User: A methionine on a beta strand marks this site on the target, an archaeal DUF424 family protein. The binder is a nanobody, numbered sequentially along its chain rather than by an antibody scheme.

Target: MYLKIHGKDGKKTVAVCDCELLGRVLFGNGMKLDLKKYAGFYKGEKTQDAALIADALLNADSANLVGERCIKIALEKGFASEENVMHIGGVPHLQIYRFSP

Starting nanobody: QVQLVESGGGSVQAGGSLRLSCAASGNTFSIRAVGWFRQAPGKEREGVAALSKGTGLEYYADSVKGRFTVSLDNAKNTVYLQMNSLKPEDTALYYCAATNTRRIPPNPKESRFTYWGQGTQVTVSA

This is the structural model for those sequences.
């Protein structure tokens, strides 16, 4: 899995992507997910450590996750529910947004 | 507050191309998604294309898929809609919209967008 933490204006955005999906362009149900053009948003530290992923998600203001492995971690740790997951070309995608003062 | 101003509309023959622009100003850092809607005479406003800011996720209505491309220039706070292979059925008033909602749905619904432009007319003649 790739893990990347983006910081801007005091806000943290976490991007997580299963490694094999990076560089792909996915289509389904009117949706396009371009992991080739936006590879730089997802390609960070390579890890299999679920605790590292969970810690990053805990401290994030927003998150974008692509793939079964990284999303399974988010669901099992209670960051989202399955009803929040969308599928694009058979690949799961999850967006998490948190707003706080 | 966020303000949106569309430009680039006009008249074109079928098969032609137009590029719409939408300049965003104000508190633009809070924007999570941007999109384009259109309304033809006597019809309800419909979502045409949208993107989730910076994530690579885009939506296209079936009627425009493969012909229209949405993009965002973050440095200029400007959203674009490239419209190719235009058809008379694409004739409509085109609106730019933006949202700061906590969740972006797979397809854009008008009710989820908070900020709206005034619209720019696109007319496609046979």
């Amino acid at each position: 899995m790739y893990l990347k933490i983006h910081g801007k204006d005091g806000k943290k955005t976490v991007a997580v992507c299963d490694c094999e999906l990076l560089g792909r362009v996915l289509f389904g149900n009117g949706m396009k997910l371009d992991l080739k053009k936006y590879a730089g948003f997802y390609k960070g530290e390579k890890t299999q450590d679920a605790a590292l992923i969970a810690d990053a998600l805990l401290n994030a203001d927003s998150a974008n996750l692509v793939g079964e492995r990284c999303i399974k971690i988010a669901l099992e740790k209670g960051f989202a529910s399955e009803e929040n997951v969308m599928h694009i070309g058979g690949v799961p995608h999850l967006q998490i947004y948190r707003f706080s003062p | 507050q966020v303000q949106l101003v569309e430009s680039g509309g006009g008249s074109v023959q079928a098969g032609g191309s137009l590029r719409l622009s939408c300049a965003a100003s104000g508190n633009t850092f809070s924007i999570r998604a941007v999109g384009w809607f259109r309304q033809a005479p006597g019809k309800e406003r419909e979502g045409v294309a949208a993107l989730s800011k910076g994530t690579g996720l885009e939506y296209y209505a079936d009627s425009v898929k493969g012909r229209f491309t949405v993009s965002l220039d973050n440095a200029k706070n400007t959203v674009y809609l490239q419209m190719n292979s235009l058809k008379p059925e694409d004739t409509a008033l085109y609106y730019c919209a933006a949202t700061n909602t906590r969740r972006i749905p797979p397809n854009p619904k008008e009710s989820r967008f908070t900020y709206w432009g005034q619209g720019t007319q696109v007319t496609v003649s046979a």

How does the binder sit?

Reply: Every structure and binding change here is a computational prediction, not an observation. The binder's CDR2 runs alongside the target's Gly30 to Asp34, forming backbone hydrogen bonds, while CDR3 reaches target Met31 and Met86. Each mutant is made from, and compared with, the best design so far, the incumbent.

User: Gly54 in CDR2 only grazes target Tyr38 and Phe41. Is Gly54Thr something I'd regret ordering?

Reply: Not really; predicted binding is about unchanged, and the starting design stays. The threonine rests against target Phe41, but the pose shifts, losing hydrogen bonds to target Asp34 and Gln95 and a contact with Tyr97. Gain and losses may cancel.

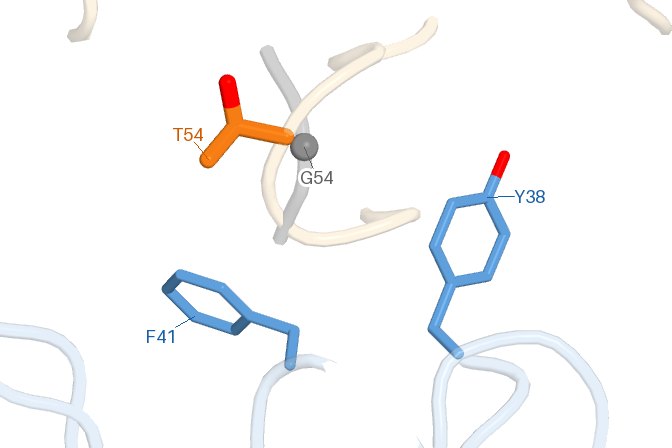
Gly54Thr near target Tyr38 and Phe41, with the old side chain gray, the new one orange and target residues blue. The close-ups each come from a single predicted structure, whose polar contacts are dashed; the text goes by what most predictions agree on, which may be fewer bonds.

User: For Gly54His, at that same lightly touching position, which way does binding move?

Reply: Downward in the prediction, so it is dropped. Histidine also meets target Phe41, with small rearrangements elsewhere. Touching that ring evidently isn't enough, and the larger side chain may fit less comfortably than threonine.

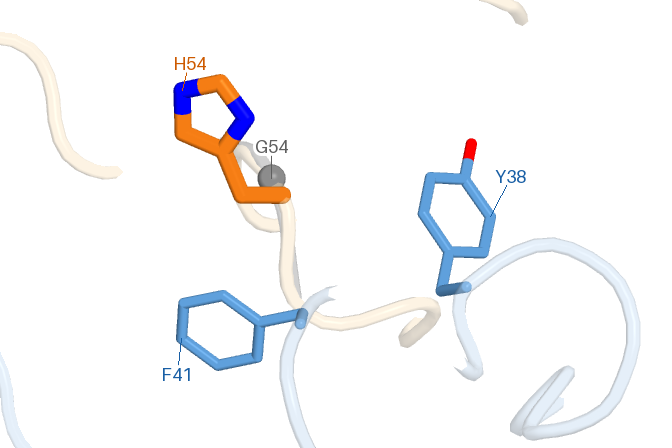
Gly54His beside target Tyr38 and Phe41.

User: In CDR2, Gly56 pairs its backbone with target Asp34, while Glu58 does so with target Lys32 and also lies against it. How does Gly56Tyr + Glu58Phe compare with the incumbent?

Reply: It is predicted to underperform badly, and the model cannot place it reliably. Aromatic bulk may disrupt the backbone pairing, and a negative charge beside the lysine is lost. Neither substitution can be blamed individually.

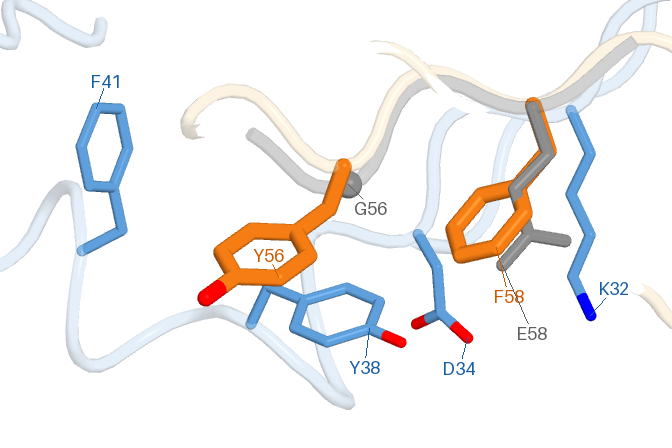
Gly56Tyr + Glu58Phe with target Lys32, Asp34, Tyr38 and Phe41.

User: Leu57 in CDR2 nestles against target Met31, Leu33 and Met86, while Gly54 hardly reaches Tyr38 and Phe41. Does binding rise after Gly54Ser + Leu57Pro?

Reply: No, predicted binding falls steeply, with no dependable pose. Proline is the likelier cause, since it removes leucine's hydrophobic reach and constrains the backbone amid the paired stretch, but this mutant doesn't separate the substitutions.

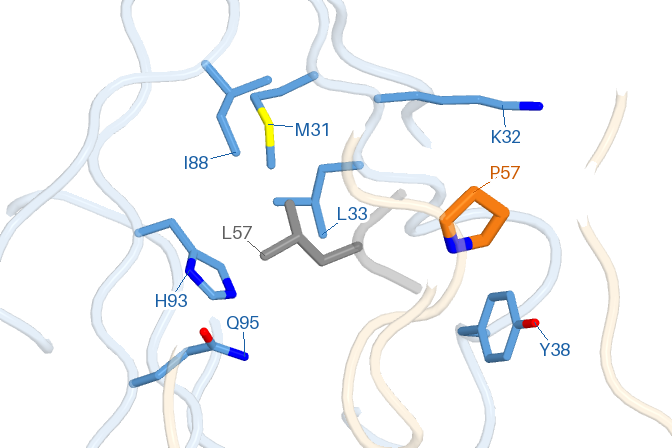
Leu57Pro laid onto the earlier design's pose, among target Met31, Leu33, Ile88, His93 and Gln95.

User: Asn100 in CDR3 has no lasting contact with the target. With Asn100Tyr, would the complex be more or less stable?

Reply: About equally stable in the model, so the incumbent stands. The tyrosine finds no consistent partner either, which probably explains the indifference.

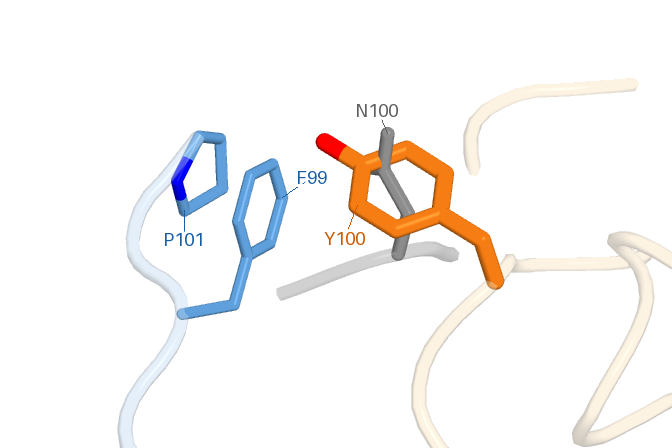
Asn100Tyr with target Phe99 and Pro101.

User: Arg103 in CDR3 leans on target Asn84. Would you expect Arg103Tyr to destabilise the complex?

Reply: No, the complex is likely stabilised, and this mutant becomes the incumbent. The tyrosine only brushes target Tyr97, and binder Phe29 picks up target Lys8. Those contacts explain little, though a neutral ring may suit the area around target Met86 and Tyr97 better than a charge.

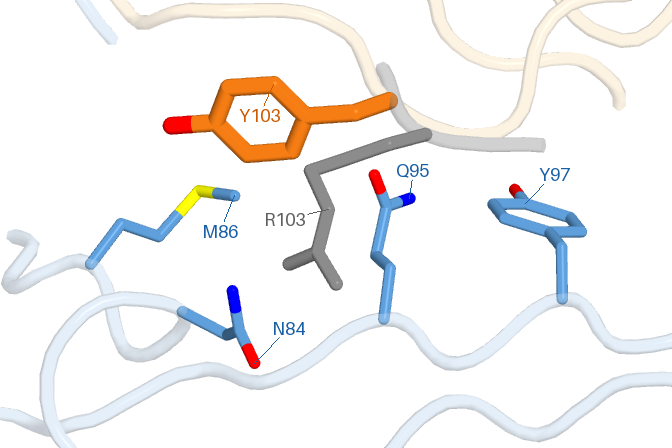
Arg103Tyr near target Asn84, Met86, Gln95 and Tyr97.

User: Pro106 in CDR3 sits against target Met31. Would I regret ordering Pro106Thr?

Reply: Probably; predicted binding gets much worse, and no trustworthy pose emerges. A short, branched, polar side chain may cover the methionine poorly or alter the loop's shape.

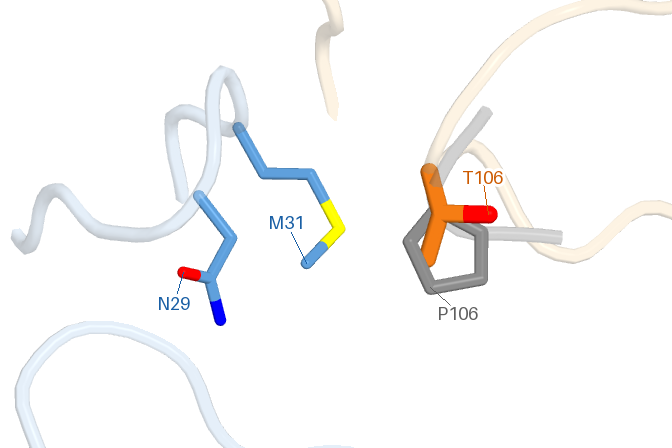
Pro106Thr beside target Asn29 and Met31.

User: In the incumbent, Leu57 touches target Met31, Met86 and His93. What is the direction of any change with Leu57His?

Reply: Sharply downward, by prediction, and the binder's placement becomes uncertain. A flat, polar imidazole is probably a poor replacement for leucine among these largely hydrophobic neighbours.

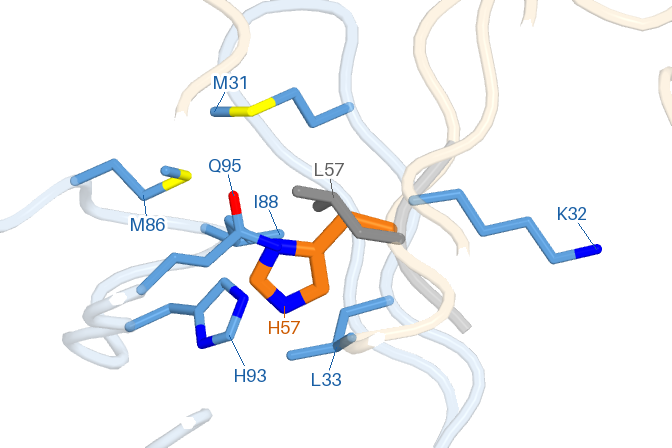
Leu57His laid onto the earlier design's pose, among target Met31, Leu33, Met86, Ile88 and His93.

User: Arg32 in CDR1 and Arg102 in CDR3 both lie against target Tyr97, and Arg102 also hydrogen-bonds to its backbone. Evaluate Arg32Tyr + Arg102Gly against the incumbent.

Reply: It is predicted to outperform it by a wide margin and takes its place. Tyr32 meets target Lys11, Ser62 and Tyr97, while Gly102 scarcely touches Tyr97. Binder Tyr103 now rests on target Gln95, and binder Ile104 forms a backbone hydrogen bond to it, replacing one from binder Ser52. CDR3 seems to settle closer, but this pair alone cannot show which substitution is responsible.

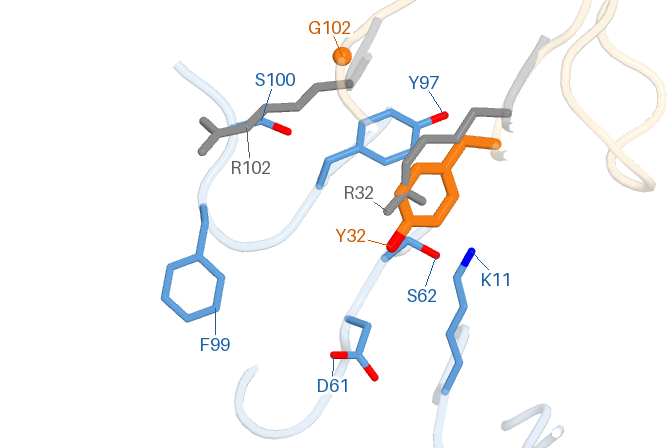
Arg32Tyr + Arg102Gly with target Lys11, Ser62, Tyr97 and Phe99.

User: Binder Tyr32 now spans target Lys11, Ser62 and Tyr97. Does binding rise after Tyr32Leu?

Reply: No, it stays about flat in the prediction, and the tyrosine is kept. Leucine retains only target Tyr97, and CDR3 loses contacts with target Met31 and Met86. Tyrosine's wider reach apparently adds little.

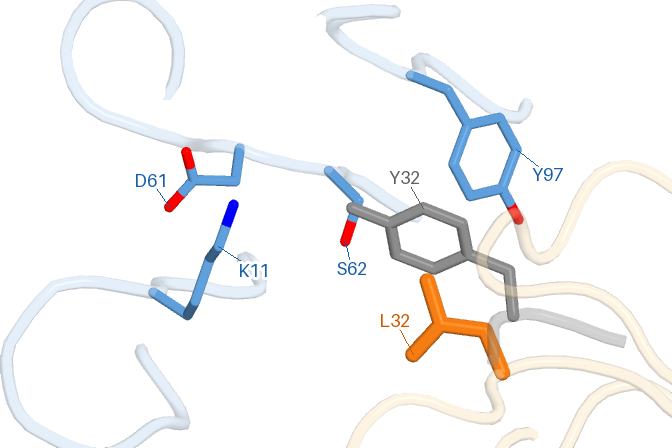
Tyr32Leu near target Lys11, Asp61, Ser62 and Tyr97.

User: Binder Gly56 pairs with target Asp34. Binder Tyr103 hydrogen-bonds to the backbone of target Asn84 and lies over Met86 and Gln95. Would Gly56Phe + Tyr103Thr make the complex more or less stable?

Reply: Far less stable, the model suggests, with no convincing pose. Both mutants with a ring at position 56 fare badly, hinting that space there is tight. Each carries another substitution, however, and losing the Tyr103 ring could also be costly.

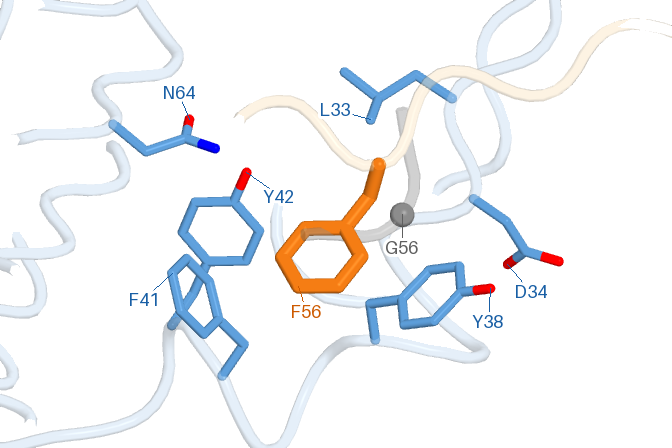
Gly56Phe among target Leu33, Asp34, Tyr38, Phe41, Tyr42 and Asn64.

User: Tyr32Arg restores the original residue where tyrosine touches target Lys11, Ser62 and Tyr97. Would it destabilise the complex?

Reply: No, the complex is likely stabilised, making this the incumbent. Arg32 holds no persistent contact, but binder Gly102 gains a backbone hydrogen bond to target Tyr97, while binder Tyr103 leaves target Met86. Arginine may let CDR3 seat better than tyrosine or leucine does. The reversion also isolates Arg102Gly as the source of the earlier large predicted gain, perhaps because removing that side chain lets the loop's backbone approach.

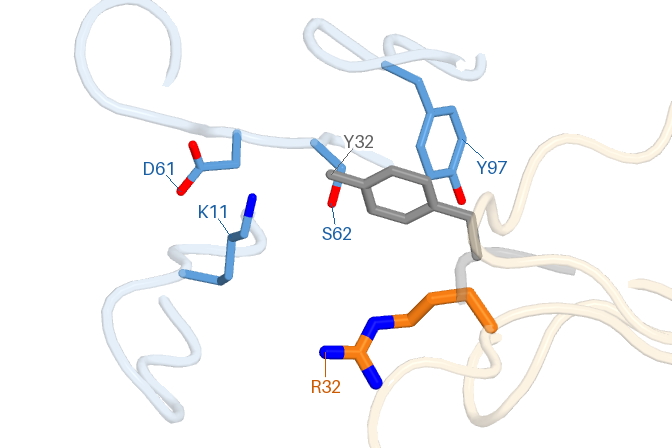
Tyr32Arg with target Lys11, Asp61, Ser62 and Tyr97.

User: Binder Pro106 now covers target Met31 and Met86. Is Pro106Arg an order I'd regret?

Reply: Not really; predicted binding is essentially unchanged, and proline stays. Arginine keeps both methionines and adds target Asn29. So the proline ring isn't indispensable here: arginine's long aliphatic stem may supply cover that threonine, tried in an earlier incumbent, cannot.

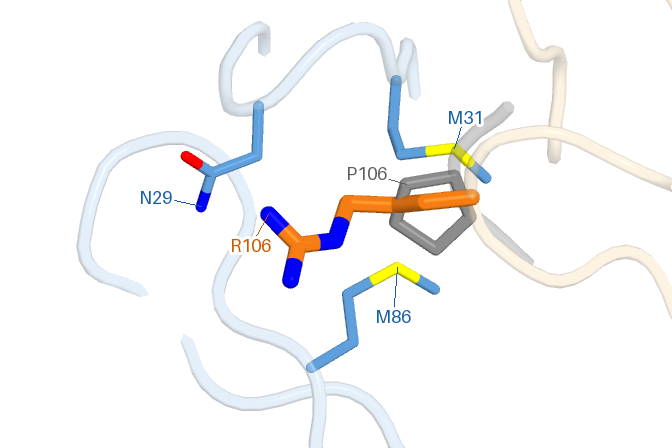
Pro106Arg beside target Asn29, Met31 and Met86.

User: Binder Leu57 currently contacts target Met31, Leu33, His93 and Gln95. Which way does Leu57Val move binding?

Reply: Steeply downward in the model. Of those partners, valine keeps only His93. Binder Pro106 also loses target Met31, and new contacts elsewhere don't compensate. Together with the histidine result, this suggests the position needs leucine's length and shape as well as its hydrophobicity.

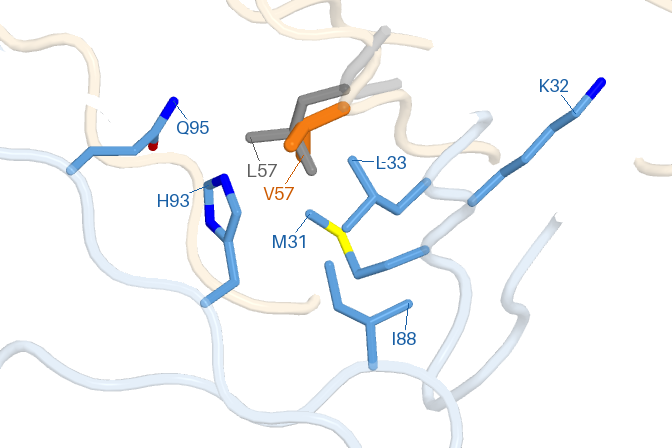
Leu57Val among target Met31, Leu33, Ile88, His93 and Gln95.

User: Tyr59 in CDR2 rests against target Met31. How does Tyr59Phe measure up to the incumbent?

Reply: It probably matches it, so tyrosine remains. Phenylalanine makes the same contact, implying that the hydroxyl contributes little.

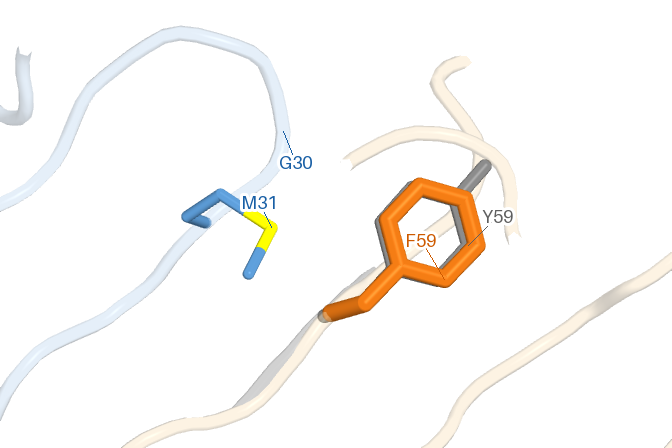
Tyr59Phe next to target Gly30 and Met31.

User: Phe29 in CDR1 touches target Asp9. Does Phe29Ser raise binding?

Reply: No, predicted binding stays level, and the substitution isn't adopted. Serine loses the contact at no evident cost, probably because a ring against a charged loop residue offers little to begin with.

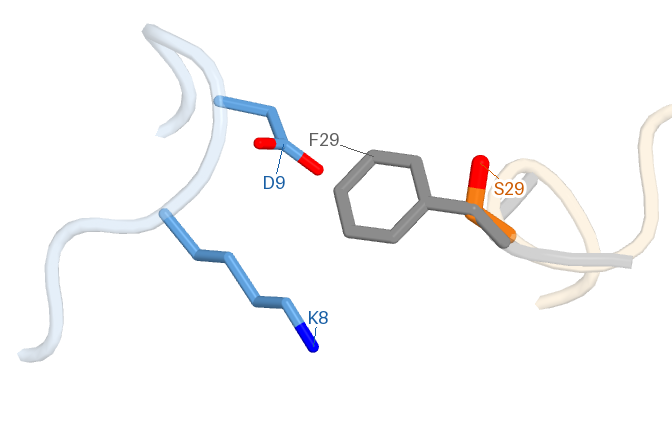
Phe29Ser near target Lys8 and Asp9.

User: Thr55 in CDR2 lies against target Phe41 and makes a backbone hydrogen bond to target Tyr42. Is the complex more or less stable with Thr55Ile?

Reply: Less stable, as modelled, so threonine stays. Isoleucine keeps both interactions and adds target Asn64, but binder Pro106 loses target Met31 and Met86 despite gains elsewhere in CDR3. The extra bulk may nudge the binder off the methionines, though the contacts don't settle it.

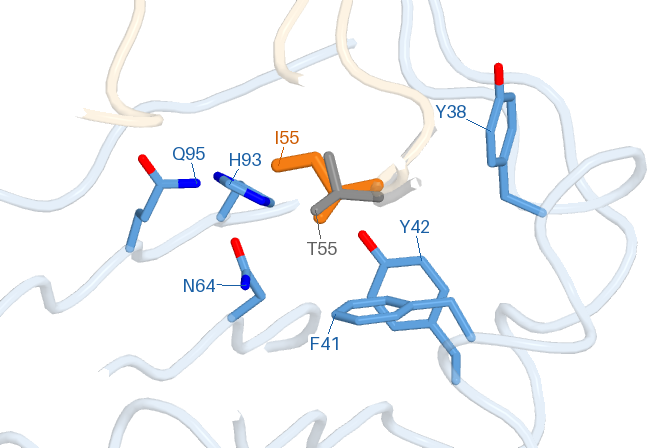
Thr55Ile with target Tyr38, Phe41, Tyr42 and Asn64.

User: Which design comes out best overall?

Reply: The starting nanobody with Arg102Gly + Arg103Tyr. It is predicted to bind far better than the start, with a confidently modelled interface.

Final sequence: QVQLVESGGGSVQAGGSLRLSCAASGNTFSIRAVGWFRQAPGKEREGVAALSKGTGLEYYADSVKGRFTVSLDNAKNTVYLQMNSLKPEDTALYYCAATNTGYIPPNPKESRFTYWGQGTQVTVSA

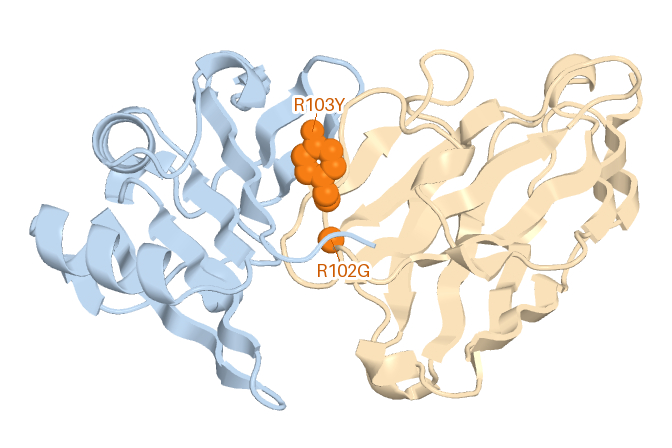
The whole final complex, with the target pale blue, the binder pale orange and side chains that differ from the start as orange spheres.

User: What does this target want from a binder?

Reply: The predictions favor an intact backbone pairing of binder Gly56, Glu58 and Tyr60 with target Asp34, Lys32 and Gly30. They favor leucine at binder position 57, against target Met31, Leu33, His93 and Gln95, and threonine at 55, beside target Phe41. Target Met31 is also covered by a ring at binder position 59, tyrosine or phenylalanine, and by proline or arginine at 106.

In CDR3, they favor glycine at 102 and tyrosine at 103, with the backbone of 102 and 104 hydrogen-bonding to target Tyr97 and Gln95. Arginine is preferred at binder position 32, while 29 and 100 tolerate the changes tried.

They disfavor histidine or valine at 57, threonine at 106, histidine at 54 and isoleucine at 55. Proline at 57, rings at 56 or 58 and threonine at 103 also look risky, though these appear only in combinations. Extra contacts alone do not reliably improve predicted binding.